The starting design is a 67-residue helical minibinder set against an ImmA/IrrE family metallo-endopeptidase from Mobiluncus.

Target: MVFLKGSDSRERLTFTLAHELGHIILNHSCSNESYVREEQEANFFASYLLMPDIIARILFSPVSPQDVMGFCGVTASCAWEMCRRINRVYKGKYEIKDYEFRIIEAFFIQENLKAKNRLDLREIS

Starting design: FKKLIKGFPKSQQKDLIEFKKRLRKKKPDASDEEIDRIMKILVKLLKTLSSPQANIVLAFLLERFKN

The two are predicted to dock like this:
Amino acid sequence: MVFLKGSDSRERLTFTLAHELGHIILNHSCSNESYVREEQEANFFASYLLMPDIIARILFSPVSPQDVMGFCGVTASCAWEMCRRINRVYKGKYEIKDYEFRIIEAFFIQENLKAKNRLDLREIS
Amino acid sequence: FKKLIKGFPKSQQKDLIEFKKRLRKKKPDASDEEIDRIMKILVKLLKTLSSPQANIVLAFLLERFKN
């Protein structure tokens, strides 16, 4: 059993880095007047980046905090907060946005290549 | 920069090179040092992720920075 002390866990590091990237990509100034809004935006950016709505919809039915922890490698408290956003994708029908097709393709690239290779060997019958 | 990404699968290296290119186009006034810092943050993040999750992150960022 490894005790992680004196630093953020790997799980905290993952979300922290995604959060910092959010500030940069969203061009946040991090001024006092915009601090609360910009922190909320960076949190949402990090949450979505690590588990986009479409990925949650196709991999789980429905997602649990444990599923988020396992897939994203984030803390339990972070996973609970992410689930508050994600649970909305299971209400009603989900309409896939154009950019989400690119995310789906990227996620399944390795599996598509593996399936294609197996089919090439089994081109009999 | 090529040294920084050497440990990733070749497809992810290609995506990282493309993202850096798009990042420079979107931030034309940013210094080379500023761009390199951003890429270091992204690489550090990707190293905490599984390969399928890293593919998701890269696809999202590339789509976000599409012209």
């Amino acid at each position: 059993m490894v005790f992680l002390k004196g630093s953020d866990s790997r799980e905290r590091l993952t979300f922290t880095l995604a959060h910092e990237l959010g500030h940069i990509i969203l061009n946040h100034s991090c001024s006092n007047e915009s601090y609360v809004r910009e922190e909320q935006e960076a949190n949402f950016f990090a949450s979505y980046l690590l588990m986009p709505d479409i990925i949650a919809r196709i991999l789980f039915s429905p997602v649990s905090p444990q599923d988020v922890m396992g897939f994203c490698g984030v803390t339990a408290s972070c996973a609970w907060e992410m689930c508050r956003r994600i649970n909305r994708v299971y209400k009603g029908k989900y309409e896939i946005k154009d950019y989400e097709f690119r995310i789906i393709e990227a996620f399944f690239i390795q599996e598509n290549l593996k399936a294609k290779n197996r089919l090439d060997l089994r081109e009999i019958s | 920069f090529k040294k920084l990404i050497k440990g990733f699968p070749k497809s992810q290296q290609k995506d990282l090179i493309e993202f850096k290119k798009r990042l420079r186009k979107k931030k034309p006034d940013a210094s080379d040092e500023e761009i390199d810092r951003i890429m270091k943050i992204l690489v550090k993040l990707l190293k905490t992720l599984s390969s399928p999750q890293a593919n998701i992150v890269l696809a999202f960022l590339l789509e976000r920075f599409k012209n």

Binder helix 3 lies along the target helix bearing T14, L17, L21 and I24, while helix 4 covers a hydrophobic patch that includes target L49, I103 and F107. Every structure and effect described here is computed, and none is measured. Each mutant is built on and compared with the template, the best design so far. Residues belong to the binder unless marked as the target's.

## Mutant 1

The substitutions are R37→K, L45→Y, V57→W and E63→Q. R37 grazes target I24, L45 covers target T14, L17 and A18, V57 meets target L49, and E63 target Y99. Predicted affinity falls steeply. No reliable pose emerges, but aromatic rings may be too bulky for position 45, 57 or both.

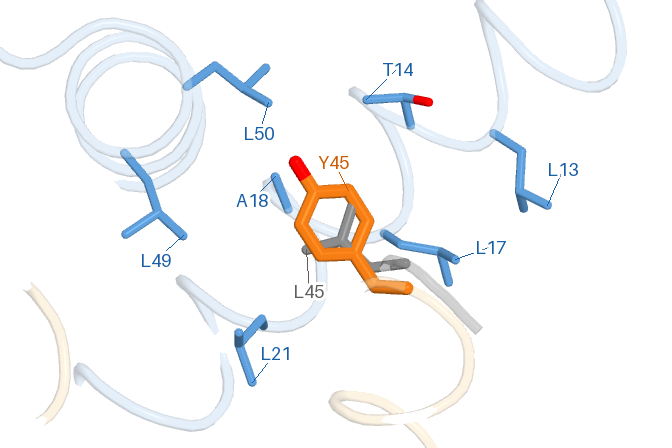
L45→Y near target T14, L17 and A18, with the old side chain gray, the new orange and target residues blue. Throughout, dashed lines are the polar contacts of just the one model drawn; the text goes by what most predictions agree on, which may be fewer bonds.

## Mutant 2

This mutant combines I38→M, I56→A, F60→M and R64→E. I38 and R64 touch target I24 and I25, while I56 and F60 fill the hydrophobic patch. Predicted binding hardly changes, so the template stays. A56 retains only target F107, but M60 reaches target P52 and F19 reaches target I25, which may compensate.

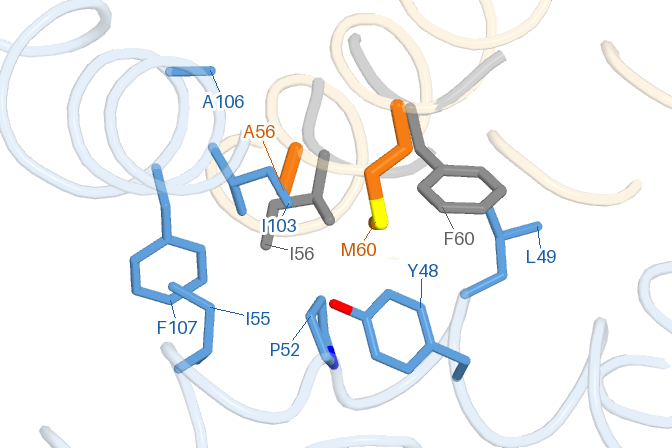
F60→M and I56→A beside target Y48, L49, P52 and F107.

## Mutant 3

K27→R, K44→E, N55→D and R64→I alter a hydrogen bond to target N27 and contacts with target L17, A106 and I25, respectively. Predicted affinity holds level, and the template stands. R27 bonds to the backbone of target I24 and D55 to target Q110, perhaps an even exchange.

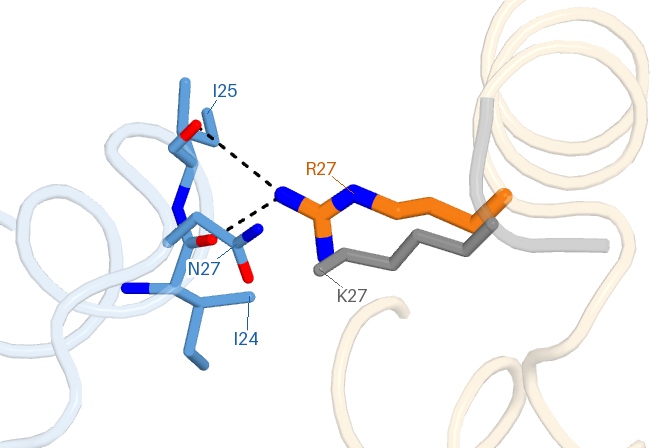
K27→R beside target I24, I25 and N27.

## Mutant 4

K44→A shortens a side chain resting on target L17. The complex is predicted to be about as stable, and the template is retained. Alanine still touches that leucine, suggesting that lysine's length and charge add little.

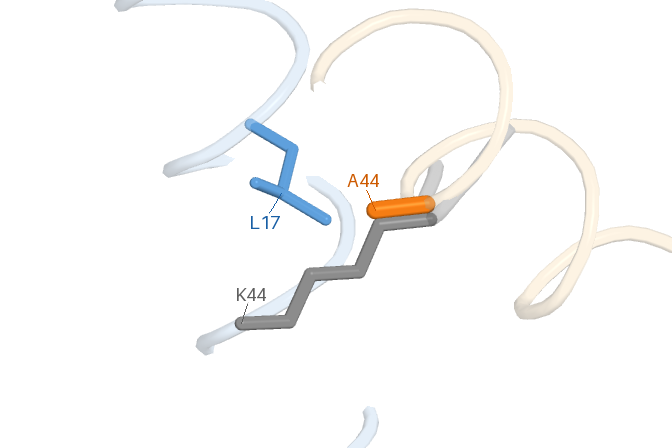
K44→A beside target L17.

## Mutant 5

I56→V removes one carbon from a residue surrounded by target P52, I55, F71, I103 and F107. Predicted binding is similar, leaving the template in place. Valine loses only target F71, and N55 gains a hydrogen bond to the backbone of target A106, so the smaller residue apparently suffices.

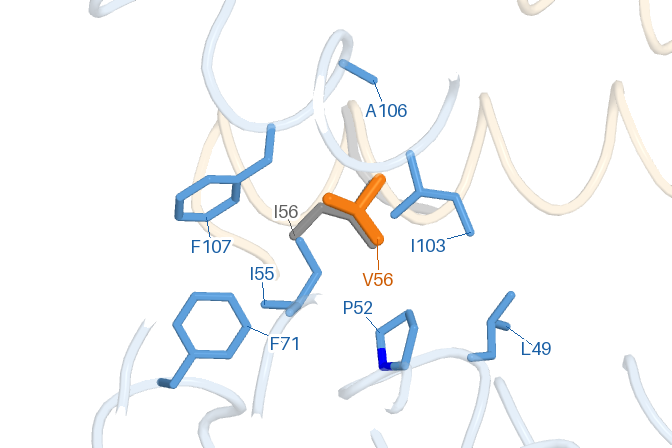
I56→V among target P52, I55, F71, I103 and F107.

## Mutant 6

Next come F60→M, L61→M, E63→K and R64→N. F60 touches target F45, Y48, L49 and I103; the others meet target L49, Y99 and I25, respectively. Predicted affinity barely moves, and nothing is adopted. M60 trades target F45 for target P52, and M61 adds target L21 and I25. Flexible, nonpolar methionine probably preserves the packing.

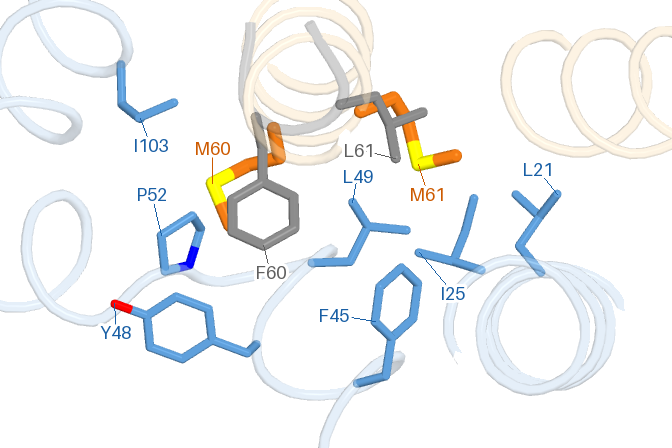
F60→M and L61→M near target L21, I25, Y48 and L49.

## Mutant 7

S11→F, L46→V and S51→Y accompany I56→V in the hydrophobic patch. S11 and L46 lack steady target contacts, and S51 brushes target Q110. The set is predicted to strengthen binding and becomes the template. F11 lies against target I109, while Y51 rests on target Q110 and hydrogen-bonds to it. Since I56→V alone is neutral, the rings plausibly help by widening the interface, though neither is tested separately.

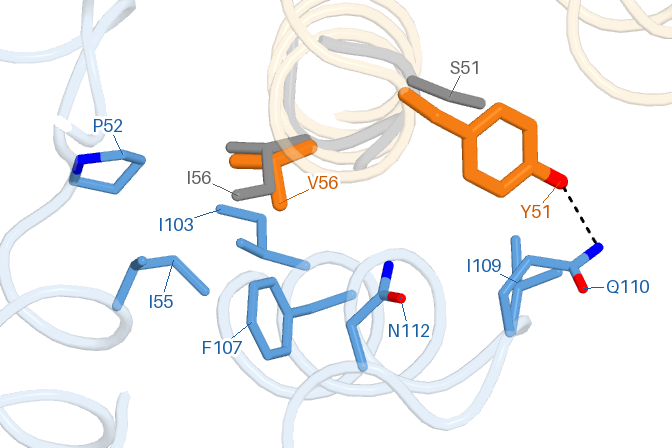
I56→V and S51→Y near target P52, F107 and Q110.

## Mutant 8

The substitutions are D15→M, K27→R, K44→A and R64→L. D15 has no steady target partner, K27 bonds to target N27, and K44 and R64 touch target L17 and I25. Predicted affinity rises, and all four enter the template. R27 bonds to the backbone of target I24 and I25, L64 meets target F45, A44 keeps its contact, and M15 makes none. Arginine's multiple hydrogen-bond donors and leucine's nonpolar surface may both contribute, although K27→R brings no net gain in mutant 3.

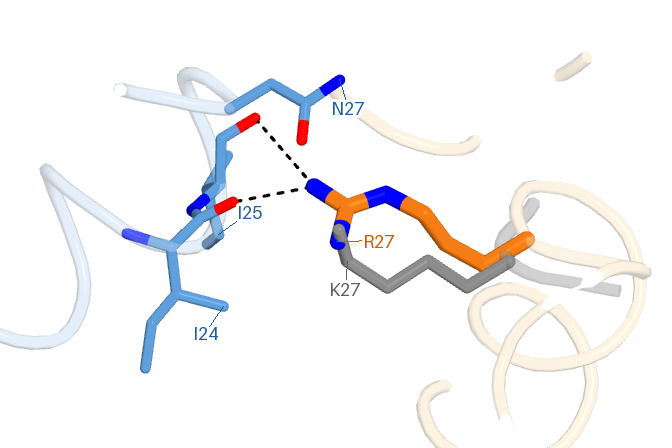
K27→R with target I24, I25 and N27.

## Mutant 9

Here I41→W, A44→G, N55→W and V56→L change residues touching target L21, L17, A106 and the hydrophobic patch, respectively. The result is a far poorer predicted binder and is discarded. W41 shifts to target L17, E20 and I24, W55 loses the bond to target A106, and L56 exchanges target I103 for target F71. The tryptophans may fit badly, and glycine may loosen helix 3.

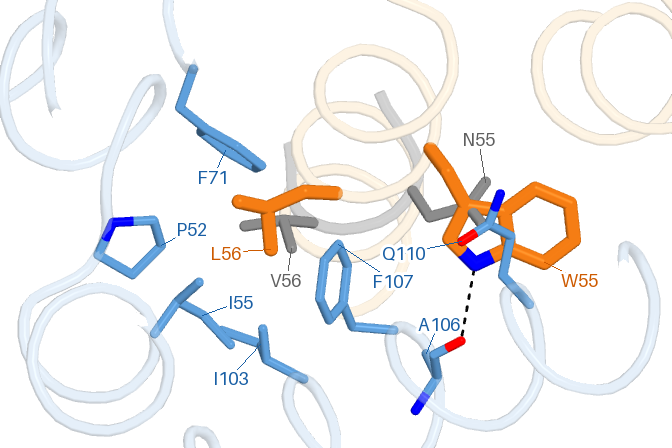
V56→L and N55→W near target F71, A106, F107 and Q110.

## Mutant 10

N55→H, V56→A, V57→I and L61→Y all fall in helix 4. N55 bonds to target A106, V56 sits in the patch, and V57 and L61 share target L49. Together they are predicted to destabilize the complex severely, and none is kept. With no dependable pose, disturbed packing along this helix is only a guess.

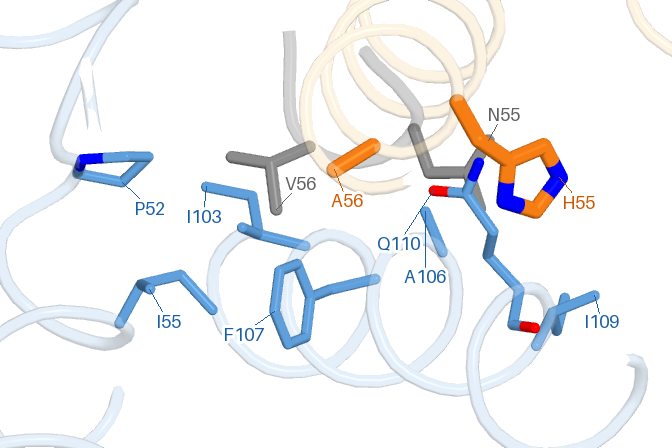
V56→A and N55→H near target P52, A106 and F107.

## Mutant 11

This mutant carries R27→E, Y51→V, N55→S and F60→M. R27 and N55 bond to the target backbone, Y51 touches target E111, and F60 covers target Y48, L49, Y99 and I103. Predicted affinity falls, so the template stays. E27 and V51 lose steady contact, and S55 touches target A106 without bonding. Because F60→M is tolerated in mutants 2 and 6, these losses are likelier causes; a glutamate carboxylate cannot donate arginine's hydrogen bonds.

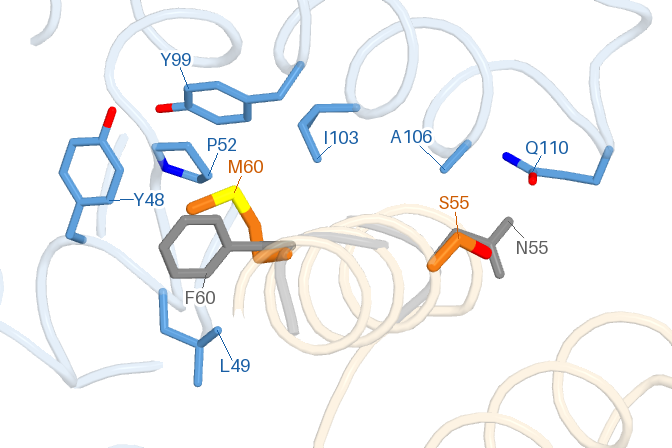
F60→M and N55→S near target Y48, Y99, I103 and A106.

## Mutant 12

P9→N and K10→N replace residues skimming target E111, while I41→V and E63→W replace those against target L21 and target Y99 and R102. Predicted binding is essentially unchanged, and the template remains. V41 keeps target L21, W63 keeps target Y99, and peripheral contacts form with target L119, I124 and S125, apparently to little net effect.

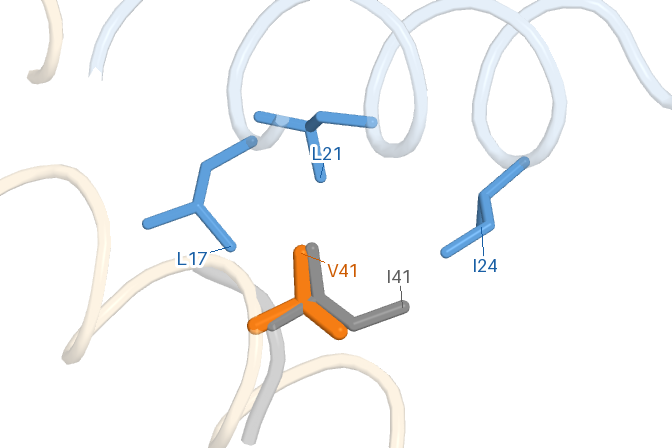
I41→V beside target L17, L21 and I24.

## Mutant 13

D32→E lengthens an acidic residue with no steady target contact. Predicted affinity stays about level, and the substitution is not kept. E32 carries the same charge and also stays off the target, which probably explains the result.

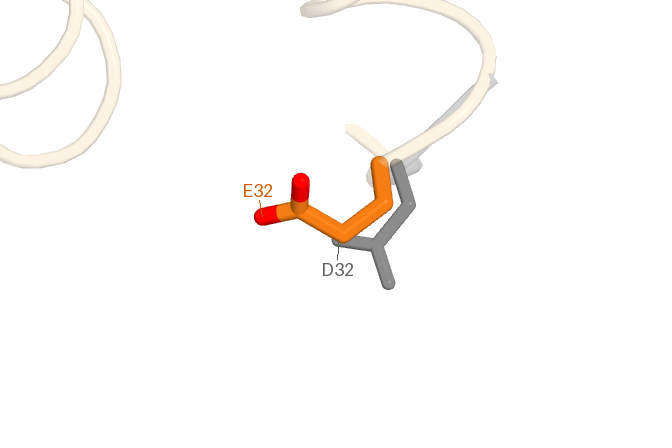
D32→E, with no target residue near enough to show.

## Mutant 14

The set is I38→M, L49→D, Q53→F and V57→L. I38 touches target I24, binder L49 grazes target R10, T14 and L50, and V57 meets target L49. Q53 bonds to the backbone of target L50 and lies against target F71 and C72. These changes are predicted to weaken binding greatly and are dropped. D49 forms a salt bridge with target R10, but the backbone bonds from positions 53 and 27 disappear. Their loss may outweigh the new charge pair.

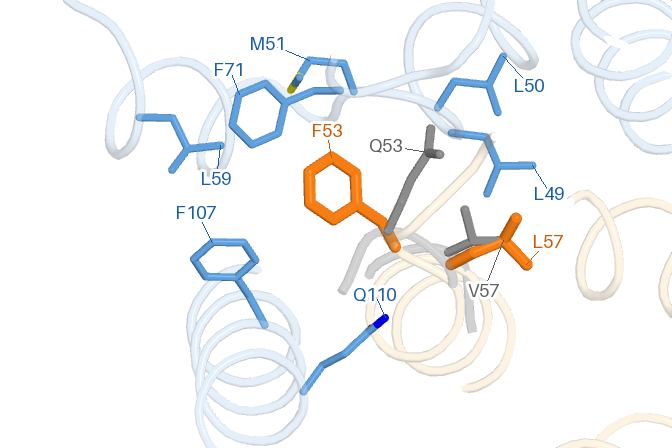
Q53→F and V57→L near target L49, L50, F71 and F107.

## Mutant 15

F11→W, L45→V, K47→I and Q53→M come together. F11 touches target A106 and I109, L45 spans target T14, L17 and A18, K47 brushes target R10, and Q53 bonds to target L50. Predicted affinity falls sharply, and the template stands. V45 reaches only target L17, and M53 cannot make glutamine's hydrogen bond. Either loss could matter, as mutants 1 and 14 also suggest.

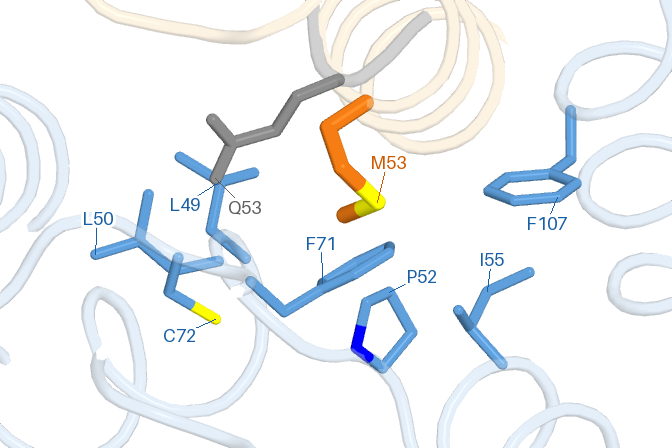
Q53→M near target L50, F71, C72 and F107.

## Mutant 16

F1→M changes the first residue, which makes no steady target contact. It is predicted to boost binding and joins the template. M1 makes none either, so the contacts do not explain the gain.

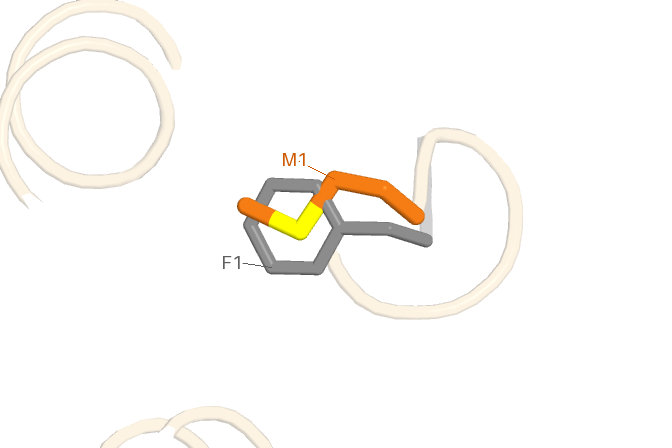
F1→M, with no target residue close enough to draw.

## Mutant 17

L64→I moves the branch point of a side chain lying on target F45. The mutant is a comparable predicted binder, and leucine stays. I64 keeps that contact and adds target I25, so either shape seems to fit.

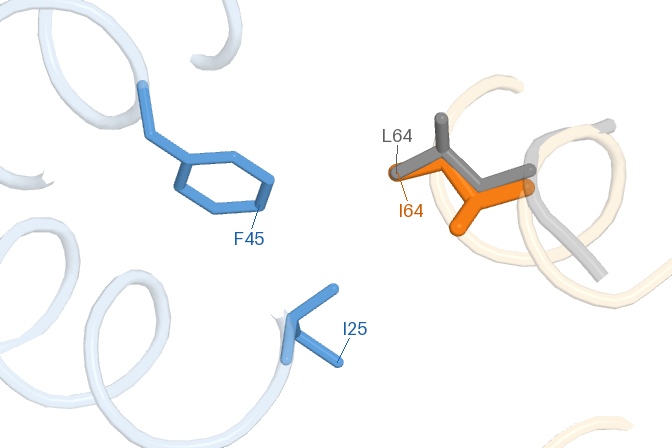
L64→I beside target I25 and F45.

## Mutant 18

The substitutions are K47→L, N55→D, A59→V and E63→K. K47 grazes target R10, N55 bonds to target A106, A59 skims target R102, I103 and A106, and E63 rests on target Y99 and R102. They are predicted to diminish binding greatly and are rejected. V59 presses on target A106, D55 loses the backbone bond, and K63 leaves target Y99. Crowding at 59 or repulsion from target R102 may contribute, though N55→D and E63→K each appear in earlier neutral mutants.

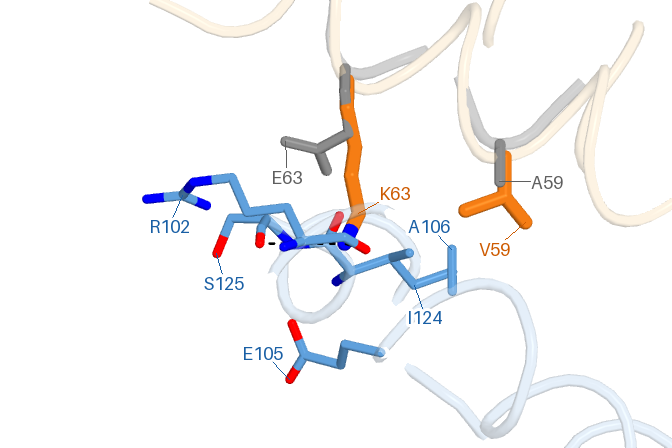
E63→K and A59→V near target R102, E105 and A106, with the old binder overlaid on the new pose.

## What the target wants

Mutant 16 is the best design overall and a far better predicted binder than the start. It carries F1→M, S11→F, D15→M, K27→R, K44→A, L46→V, S51→Y, I56→V and R64→L.

Final design: MKKLIKGFPKFQQKMLIEFKKRLRKKRPDASDEEIDRIMKILVALVKTLSYPQANVVLAFLLELFKN

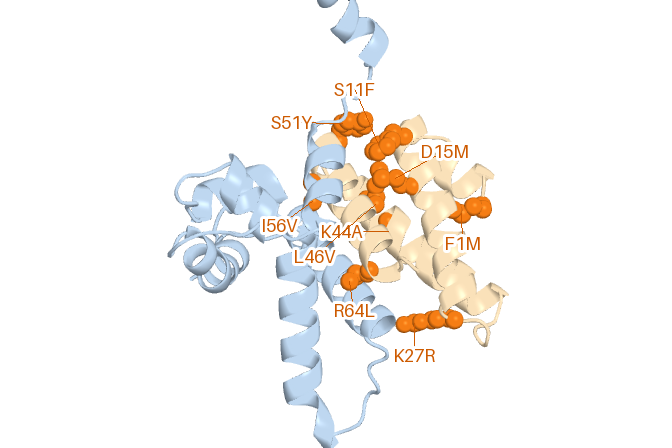
The final complex, with the target pale blue, the binder pale orange and side chains that differ from the start as orange spheres.

The predictions favor two closely fitted nonpolar faces. On helix 3, medium aliphatic residues at 38, 41 and 45 follow the target helix from T14 to I24, and alanine suffices at 44. On helix 4, compact residues at 56 and 57 and larger hydrophobic ones at 60, 61 and 64 cover the patch around target L49, with methionine tolerated at 60 and 61.

Around this core, the favored designs hydrogen-bond to the target backbone through R27, Q53 and N55, and place aromatic rings at 11 and 51 against target I109 to E111. The predictions argue against bulky aromatics at 41, 45, 55 and 57, a shorter side chain at 45, a nonpolar one at 53 and an acid at 27. Each of these cautions is inferred from combined substitutions, so its individual weight remains uncertain.